Designing a minibinder against a DUF2283 domain-containing protein

The target, a DUF2283 domain-containing protein: MRMTYDASVDAAYIYVIDHIGAGAVRETHPCEPGGGKGVFNLDFDESGRLLRIEVLGARSILPAEVLNKAEWPSTHAVLGDKR

The starting binder: MREYTPEEVFELVDEKLEEYKKKHPGARFRKISEYTRTLDDDKKSVSIRVSRVNGKFFVNVIYSDEDVEEKYSLTSNEARDFIENEFIPDLERR

Co-folded model of the target and the binder:
């Protein structure tokens, strides 16, 4: 089980399994702390087994010391980098 | 040009993803919540999730054929532009 954090988009991922392909997630249950600060998306496979937790707005809803120890993702999001 | 409201952005997202689904009956378009939409197209090994959080739109695209995941944090206008001009055209070419 591992955790990644991408500060450029403020998203963290808690992987229950090491690898998730397109279409593996069959059901998602959001958990939204009030005020629009962030969301935990619990992603399940077809059999109802938890695959990962997607944490959007991670800086607002996860402790900083946890994020500081998270791994850097293998792929960075790049959008609007041309000026 | 004025910024799109969150409602206008999701109206566009819903329109485009539903149009795509009509052309590709195997694709699955889902409204996860008021703030999140997902499209899965197993034939092209692609999934996209569009979520509204912290005044921005988080867009996550997964391409299983290359084991690649792309993540974006977009303004309302950028999200509209991405869906219309980047994501849908790319899917149609695949």
């Amino acid at each position: 089980m591992r955790m990644t954090y991408d500060a450029s988009v403020d998203a963290a991922y808690i992987y229950v399994i090491d690898h998730i392909g397109a279409g593996a997630v069959r059901e998602t249950h959001p958990c939204e702390p009030g005020g629009g600060k962030g969301v935990f998306n619990l992603d399940f496979d077809e059999s109802g087994r938890l695959l990962r937790i997607e944490v959007l707005g991670a800086r607002s809803i996860l402790p900083a010391e946890v994020l500081n120890k998270a791994e850097w993702p293998s792929t960075h999001a790049v959008l609007g980098d041309k000026r | 040009m004025r910024e799109y409201t969150p409602e206008e952005v999701f109206e566009l997202v819903d329109e485009k993803l539903e149009e795509y689904k009509k052309k590709h009956p195997g694709a699955r378009f889902r409204k996860i919540s008021e703030y999140t939409r997902t499209l899965d197209d197993d034939k092209k090994s692609v999934s996209i999730r569009v979520s509204r959080v912290n005044g921005k739109f988080f867009v996550n695209v997964i391409y299983s054929d290359e084991d690649v995941e792309e993540k974006y944090s977009l303004t309302s206008n950028e999200a509209r532009d991405f869906i219309e001009n980047e994501f849908i055209p790319d899917l149609e070419r695949r």

All structures and outcomes here come from computational prediction, not from an assay.

We begin by making p.Arg52Lys and p.Ser64Ile in the binder, and the result is a poorer predicted binder than the start. Binder Arg52 has no stable contact, while Ser64, on strand 4, rests against target Gly21 and Ala22 and hydrogen-bonds to the Ala22 backbone. Isoleucine cannot make that side-chain bond, but the variant has no reliable placement to confirm a cause.

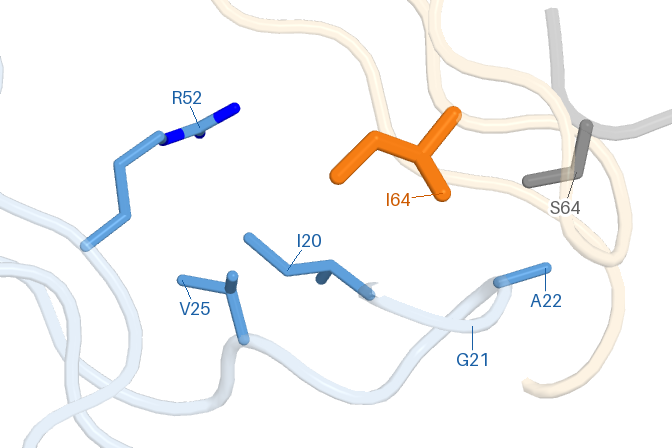
The p.Ser64Ile site near target Ile20, Gly21 and Ala22, with the old side chain gray, the new one orange and target residues blue. Dashes in these pictures mark polar contacts in a single prediction; the text follows the consensus of the predictions, so the two can differ.

Step two pairs p.Ile32Leu with p.Ser64Ile and scores far below the start, which remains our working design. Ile32, on binder strand 1, lies against target Thr28 and Pro30. Leucine is just as oily but branches differently. The model cannot place this variant either, so the two mutations' effects stay tangled.

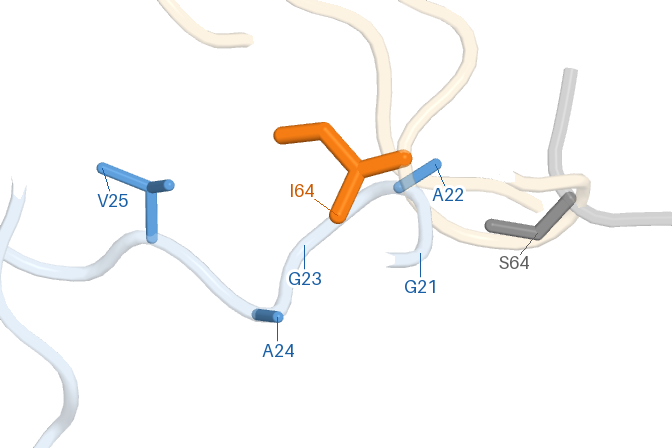
Mutation p.Ser64Ile on the earlier pose, beside target Gly21 to Val25.

With p.Arg49Trp and p.Leu74Arg, the design is predicted to bind far worse. Arg49, on binder strand 3, forms salt bridges with target Asp43 and Glu54 and hydrogen-bonds to Thr28; tryptophan has no charge to offer those acids. The other mutation puts a charge where binder Leu74 meets oily target Leu79. Either could explain why no dependable pose emerges.

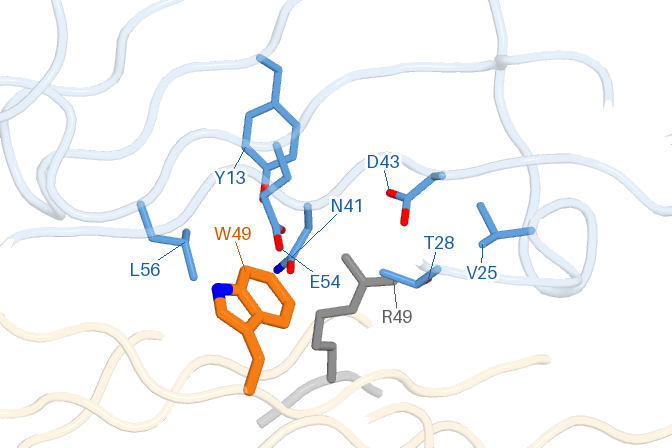
Mutation p.Arg49Trp on the earlier pose, near target Thr28, Asp43 and Glu54.

Next come p.Lys71Phe and p.Tyr72Phe on strand 5, giving a poorer predicted binder. Binder Lys71 lies on target Val9 and Tyr13, and binder Tyr72 on target Val78 and Leu79. Phenylalanine looks reasonable for both surfaces, so those contacts do not explain the loss, and the new pose is uncertain.

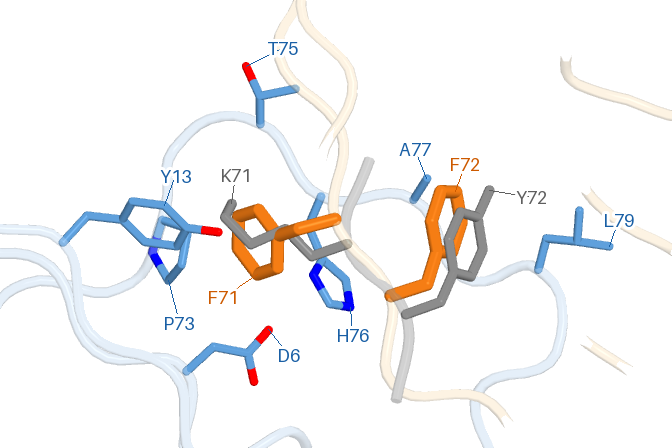
Mutations p.Lys71Phe and p.Tyr72Phe near target Tyr13 and Leu79.

Step five combines p.Tyr35Ile, p.Asp42Gly, p.Val50Ile and p.Lys71Asn, and scores far below the working design. Binder positions 35 and 50 contribute little contact. Glycine, however, removes a salt bridge to target Arg26, and asparagine shortens the side chain covering target Val9 and Tyr13. Without a trustworthy pose, these are only suspects.

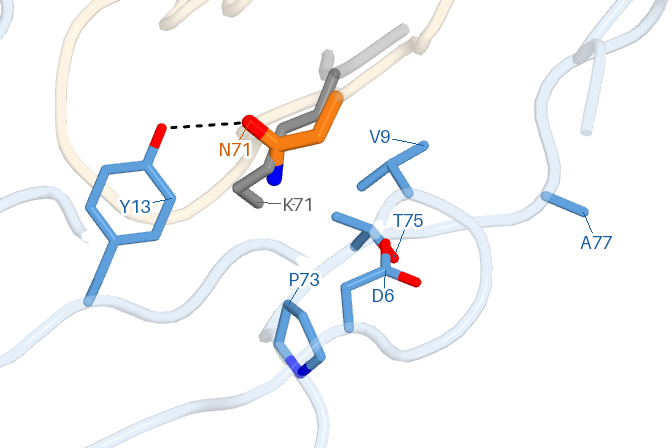
Mutation p.Lys71Asn near target Val9 and Tyr13.

The set p.Val53Ala, p.Phe58Tyr, p.Ile62Val and p.Leu74Pro is predicted to bind worse. The binder docks differently. Its positions 53 and 58 both leave target Leu56: Ala53 only grazes the target around Thr28, and Tyr58 moves to target Pro30. Binder Val62 goes from target Ala22 to Leu56, and Pro74 loses target Leu79. Disturbing so many nonpolar contacts plausibly undoes the original fit.

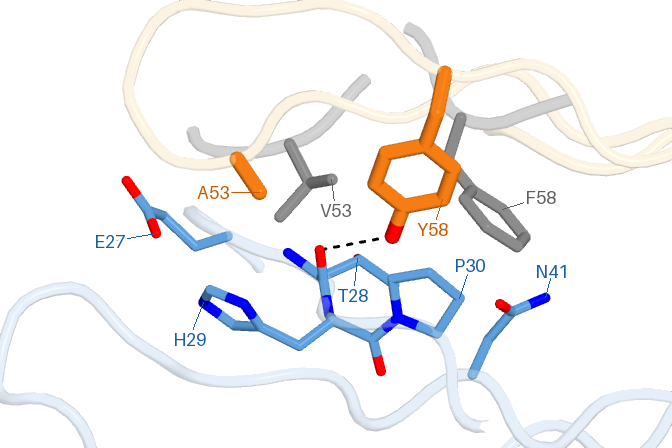
Mutations p.Phe58Tyr and p.Val53Ala near target Thr28 and Pro30, with the old binder laid onto the new pose.

Step seven, p.Arg28Trp, p.Tyr35His, p.Arg49Gln and p.Ile62Val, yields a much poorer predicted binder. Replacing binder Arg28 removes a positive charge close to target Arg26, which sounds helpful. But glutamine at 49, though polar, cannot form salt bridges with target Asp43 and Glu54. That may be the greater cost, although the placement is too uncertain to tell.

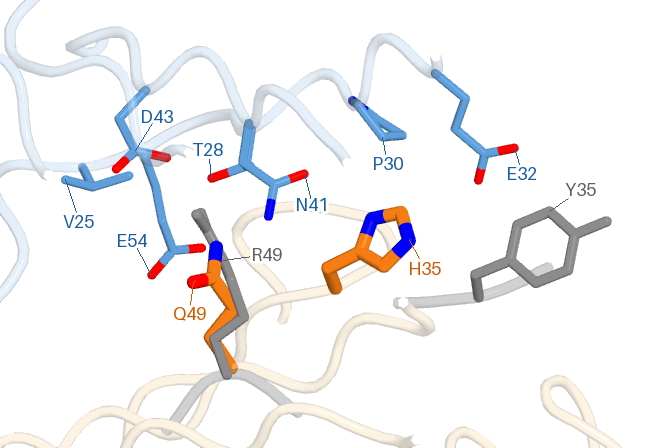
Mutations p.Arg49Gln and p.Tyr35His near target Glu32, Asp43 and Glu54.

Now take p.Asp40His with p.Ser64Trp, which score far below the working design. Binder Asp40 only brushes target Gly23 and Val25. Tryptophan replaces a small hydrogen-bonding serine against target Gly21 and Ala22, and may be too bulky there. No reliable complex is predicted.

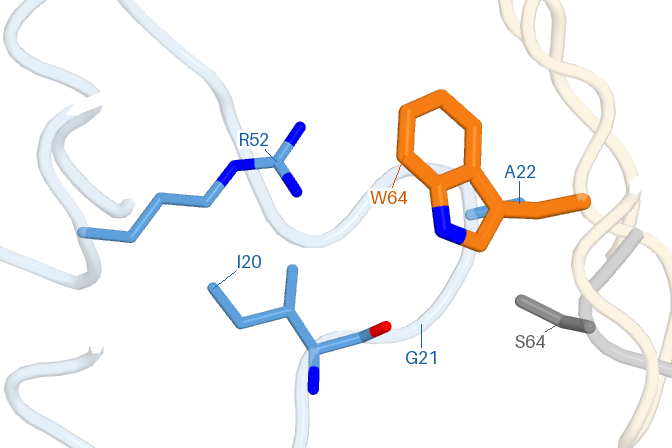
Mutation p.Ser64Trp on the earlier pose, near target Ile20, Gly21 and Ala22.

Step nine makes p.Val46Leu, p.Ser47Asp, p.Ile62Leu and p.Lys71Arg, and predicted binding is about unchanged. Binder Arg71 keeps target Val9 and Tyr13, adds Pro73 and forms a salt bridge with Asp6. Meanwhile, binder Asp47 loses serine's hydrogen bond to the target Gly23 backbone, and Leu62 lets go of target Ala22. Gains and losses may cancel, and we keep the starting design.

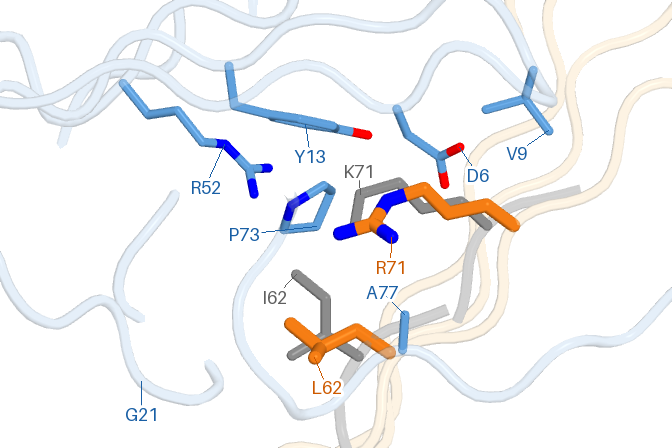
Mutations p.Lys71Arg and p.Ile62Leu near target Asp6, Tyr13 and Gly21.

With p.Val46Ile, p.Phe58Leu, p.Glu69Met and p.Lys71Glu, we get a much poorer predicted binder. Methionine gives up a salt bridge to target Arg52, leucine shrinks the side chain on target Val9, Ala11 and Leu56, and glutamate brings negative charge toward target Asp6. Each could hurt, but the model settles on no convincing pose.

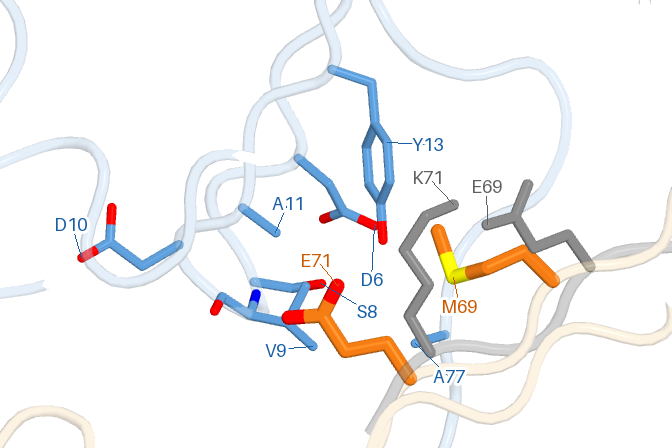
Mutations p.Lys71Glu and p.Glu69Met on the earlier pose, with target Asp6, Val9 and Tyr13.

Step eleven brings p.Ile32Leu, p.Asn60Thr, p.Tyr72Trp and p.Phe82Asn, and it is predicted to bind better. The pose shifts. Binder Leu32 now lies across target Val25, Arg26 and Thr28. On strand 4, Thr60 trades a hydrogen bond with target Tyr13 for one with Glu54, and also touches Leu56; a hydroxyl beside a methyl suits that mixed surface. Binder Trp72 moves to target Asp81, while Asn82 stays clear of the interface.

Elsewhere, binder Thr36 reaches target Thr28, and binder Asp42 loses its salt bridge. No single mutation can take the credit, and all four enter the working design.

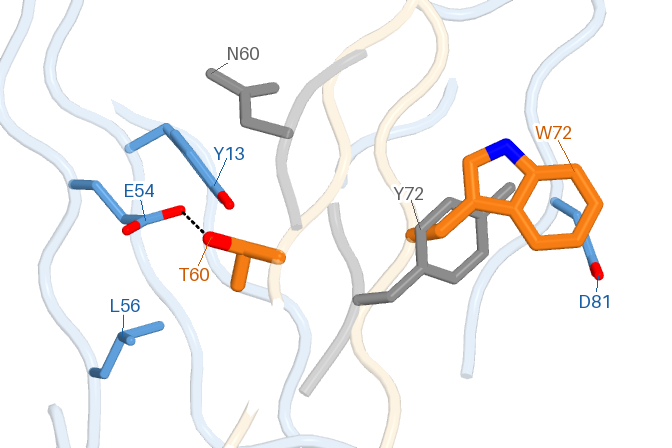
Mutations p.Tyr72Trp and p.Asn60Thr near target Glu54, Leu56 and Asp81, with the old binder laid onto the new pose.

On that background, p.Arg49Gly, p.Val68Lys, p.Glu70Asp and p.Ser73Leu score far below the working design. Binder Leu73 adds contact with target Leu56 and a backbone hydrogen bond to Val78, while Lys68 and Asp70 skim target Thr75. Gly49, though, loses everything arginine held on the target: Thr28, Asn41, Asp43 and Glu54. That loss probably outweighs the additions.

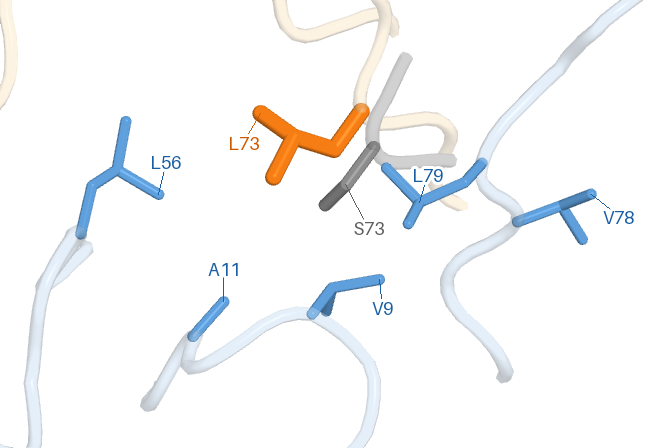
Mutation p.Ser73Leu near target Val9, Leu56 and Val78.

Step thirteen tries p.Ser64Ile with p.Lys71His, and the pair scores above the working design. In the shifted pose, binder Ser64 has no lasting contact to lose, and isoleucine reaches target Ile20 and Gly21. Binder His71 preserves lysine's contact with target Tyr13 and hydrogen bond to Tyr15. Binder Ile62 and Asp67 also pick up target Arg52 and His19, respectively.

We carry both mutations forward. Ile64 appeared in two losing variants earlier, so its value seems to depend on the pose and the accompanying mutations.

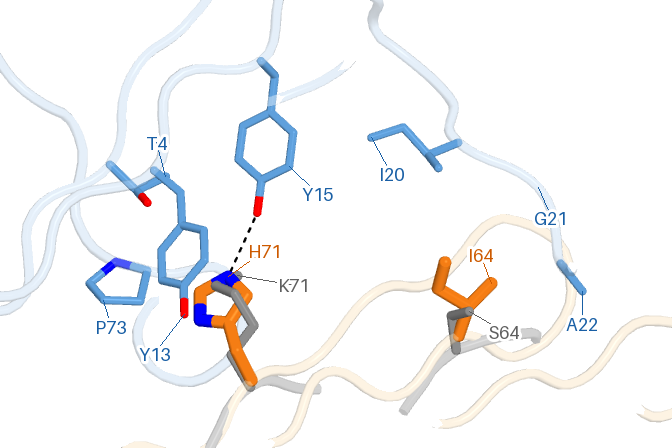
Mutations p.Lys71His and p.Ser64Ile near target Tyr13, Tyr15, Ile20 and Gly21.

Then p.Val53Ala and p.Glu70Arg make a poorer predicted binder. Binder position 70 touches target Thr75 with either charge. Alanine at 53, however, gives up target Leu56 and meets Gly38 instead. Losing that hydrophobic contact is the likelier cause, echoing step six.

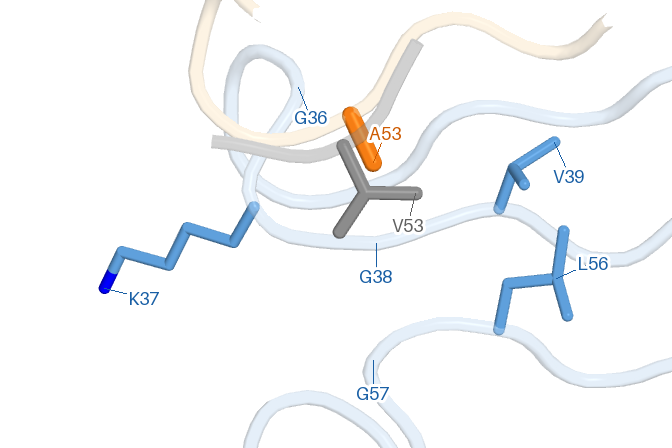
Mutation p.Val53Ala near target Gly38 and Leu56.

Step fifteen, with p.Ser51Arg, p.Glu66Ser, p.Glu70Gln and p.Ser73Val, is predicted to bind far worse. Binder Arg51 gains a salt bridge to target Glu32 and touches Leu56, but gives up serine's hydrogen bond to Asn41. Binder positions 70 and 73 keep their partners, while Asp40 and Asp67 lose contacts with target Gly23 and His19. Perhaps the long arginine disturbs the fit; a new salt bridge is no guarantee.

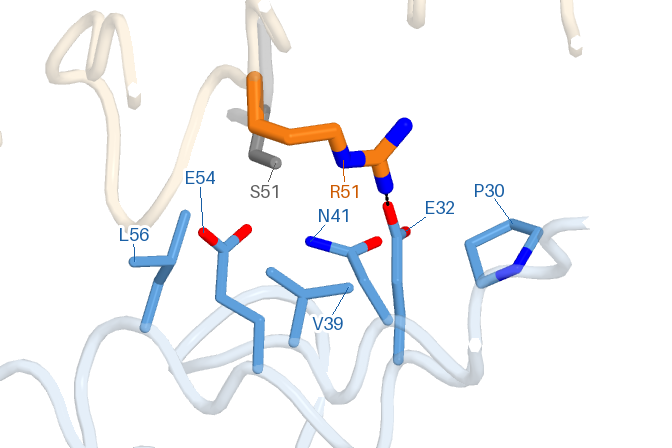
Mutation p.Ser51Arg near target Glu32, Asn41 and Leu56.

The pair p.Arg30Phe and p.Ser51Asn scores below the working design. Binder Phe30 stays against target Arg26 without the like-charge pairing. Binder Asn51 keeps the hydrogen bond to target Asn41 and adds Val39 and Leu56. Both look harmless, so the contacts leave this result unexplained.

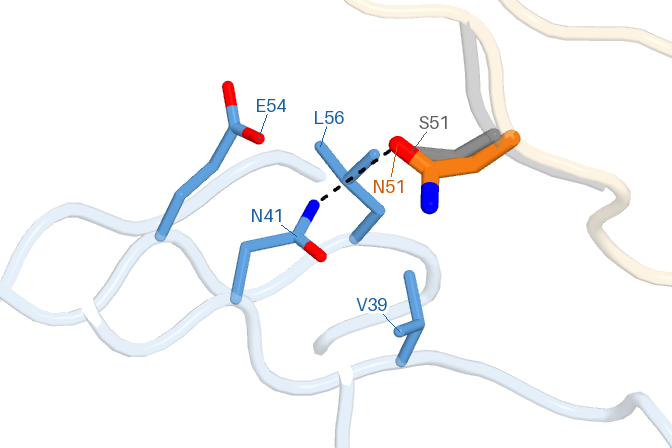
Mutation p.Ser51Asn near target Val39, Asn41 and Leu56.

Step seventeen introduces p.Asp41His, p.Arg52Lys, p.Phe58Lys and p.Ser73Thr, producing a better predicted binder. Binder His41 makes no stable contact, and Lys52 only grazes target Gly36, as arginine did. Phe58 no longer holds the target in this pose, and its replacement just brushes target Leu56. Binder Thr73 stays on target Val9, where an extra methyl may help, and Ile64 gains target Ala22. These modest changes do not clearly explain the gain, but all four join the working design.

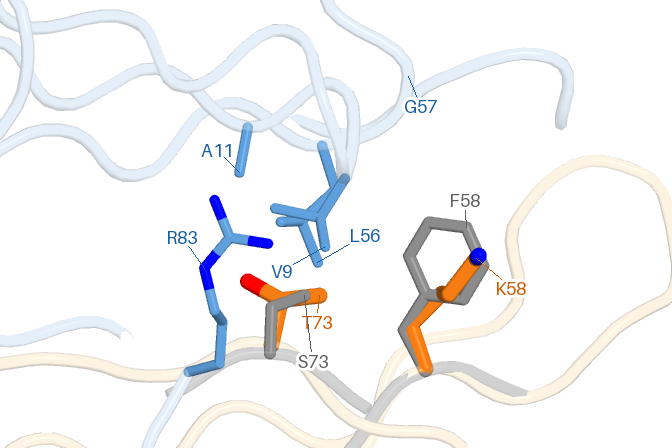
Mutations p.Ser73Thr and p.Phe58Lys near target Val9, Ala11 and Leu56.

Next, p.Ser33Gly, p.Arg49Tyr, p.Ile64Leu and p.Asp67Ser are predicted to bind far worse. Tyrosine removes the charge facing target Asp43 and Glu54, a feature shared by every replacement of binder Arg49. The side chains meeting the target loop from His19 to Ala22 change too, and no credible pose remains to separate the effects.

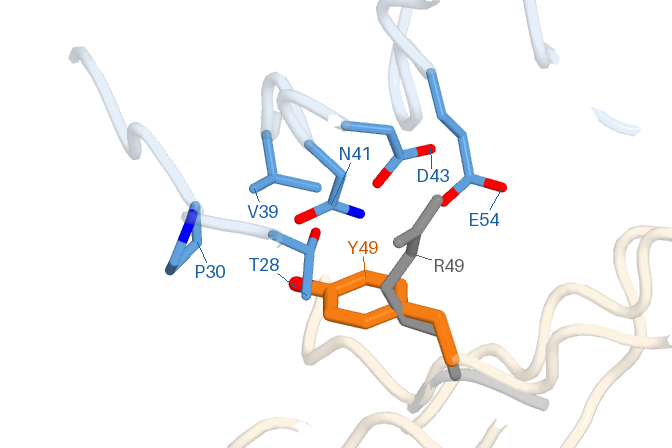
Mutation p.Arg49Tyr on the earlier pose, near target Asn41, Asp43 and Glu54.

Step nineteen makes p.Arg30Lys, p.Ser45Val, p.Ser51Val and p.Phe87His, and scores far below the working design. Valine at 51 has no hydroxyl for target Asn41, and valine at 45 adds bulk against target Ala22. Lysine retains the positive charge beside target Arg26, and binder position 87 has no stable contact. The placement is unreliable, so the valines are only plausible causes.

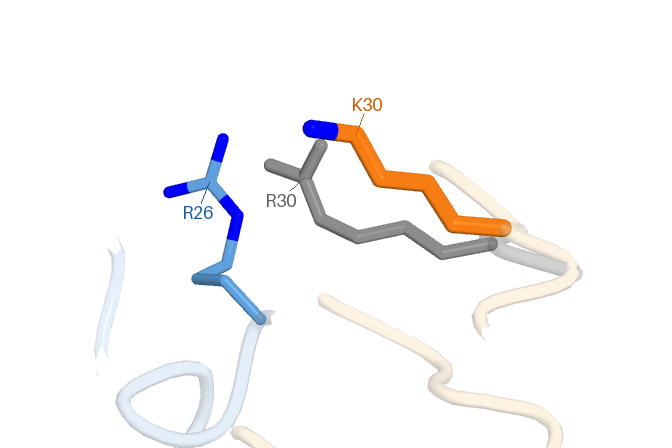
Mutation p.Arg30Lys on the earlier pose, beside target Arg26.

The best design is therefore the one from step seventeen, carrying the mutations of steps eleven, thirteen and seventeen. It is predicted to bind far better than the start, with a confidently modelled interface.

Its sequence: MREYTPEEVFELVDEKLEEYKKKHPGARFRKLSEYTRTLDHDKKSVSIRVSKVNGKFKVTVIYIDEDVEEHWTLTSNEARDNIENEFIPDLERR

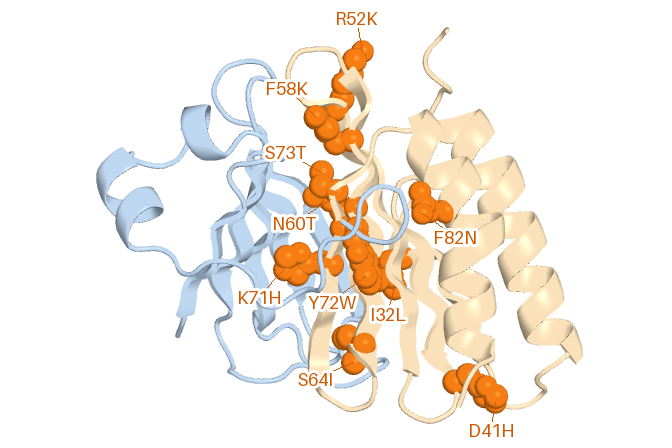
The whole final complex, with the target pale blue, the binder pale orange and side chains that differ from the start as orange spheres.

So what does this target want? The predictions favor arginine at binder position 49, reaching target Asp43 and Glu54, with a small hydrogen-bonding serine at 51 for target Asn41. Binder Thr60 suits target Glu54 and Leu56, and Glu69 pairs with target Arg52 and Tyr15. Around this polar center, they favor moderately sized nonpolar side chains: binder Leu32 on target Val25 to Thr28, Val53 on target Leu56, and Ile64 on the target's Ile20 to Ala22 loop. On strand 5, histidine at 71 and threonine at 73 cover target Tyr13 and Val9.

The predictions argue against losing the arginine at 49, enlarging 51, trimming 53 to alanine or putting tryptophan at 64. Every mutation traveled with others, so these preferences are inferences, and they depend on the pose the binder adopts.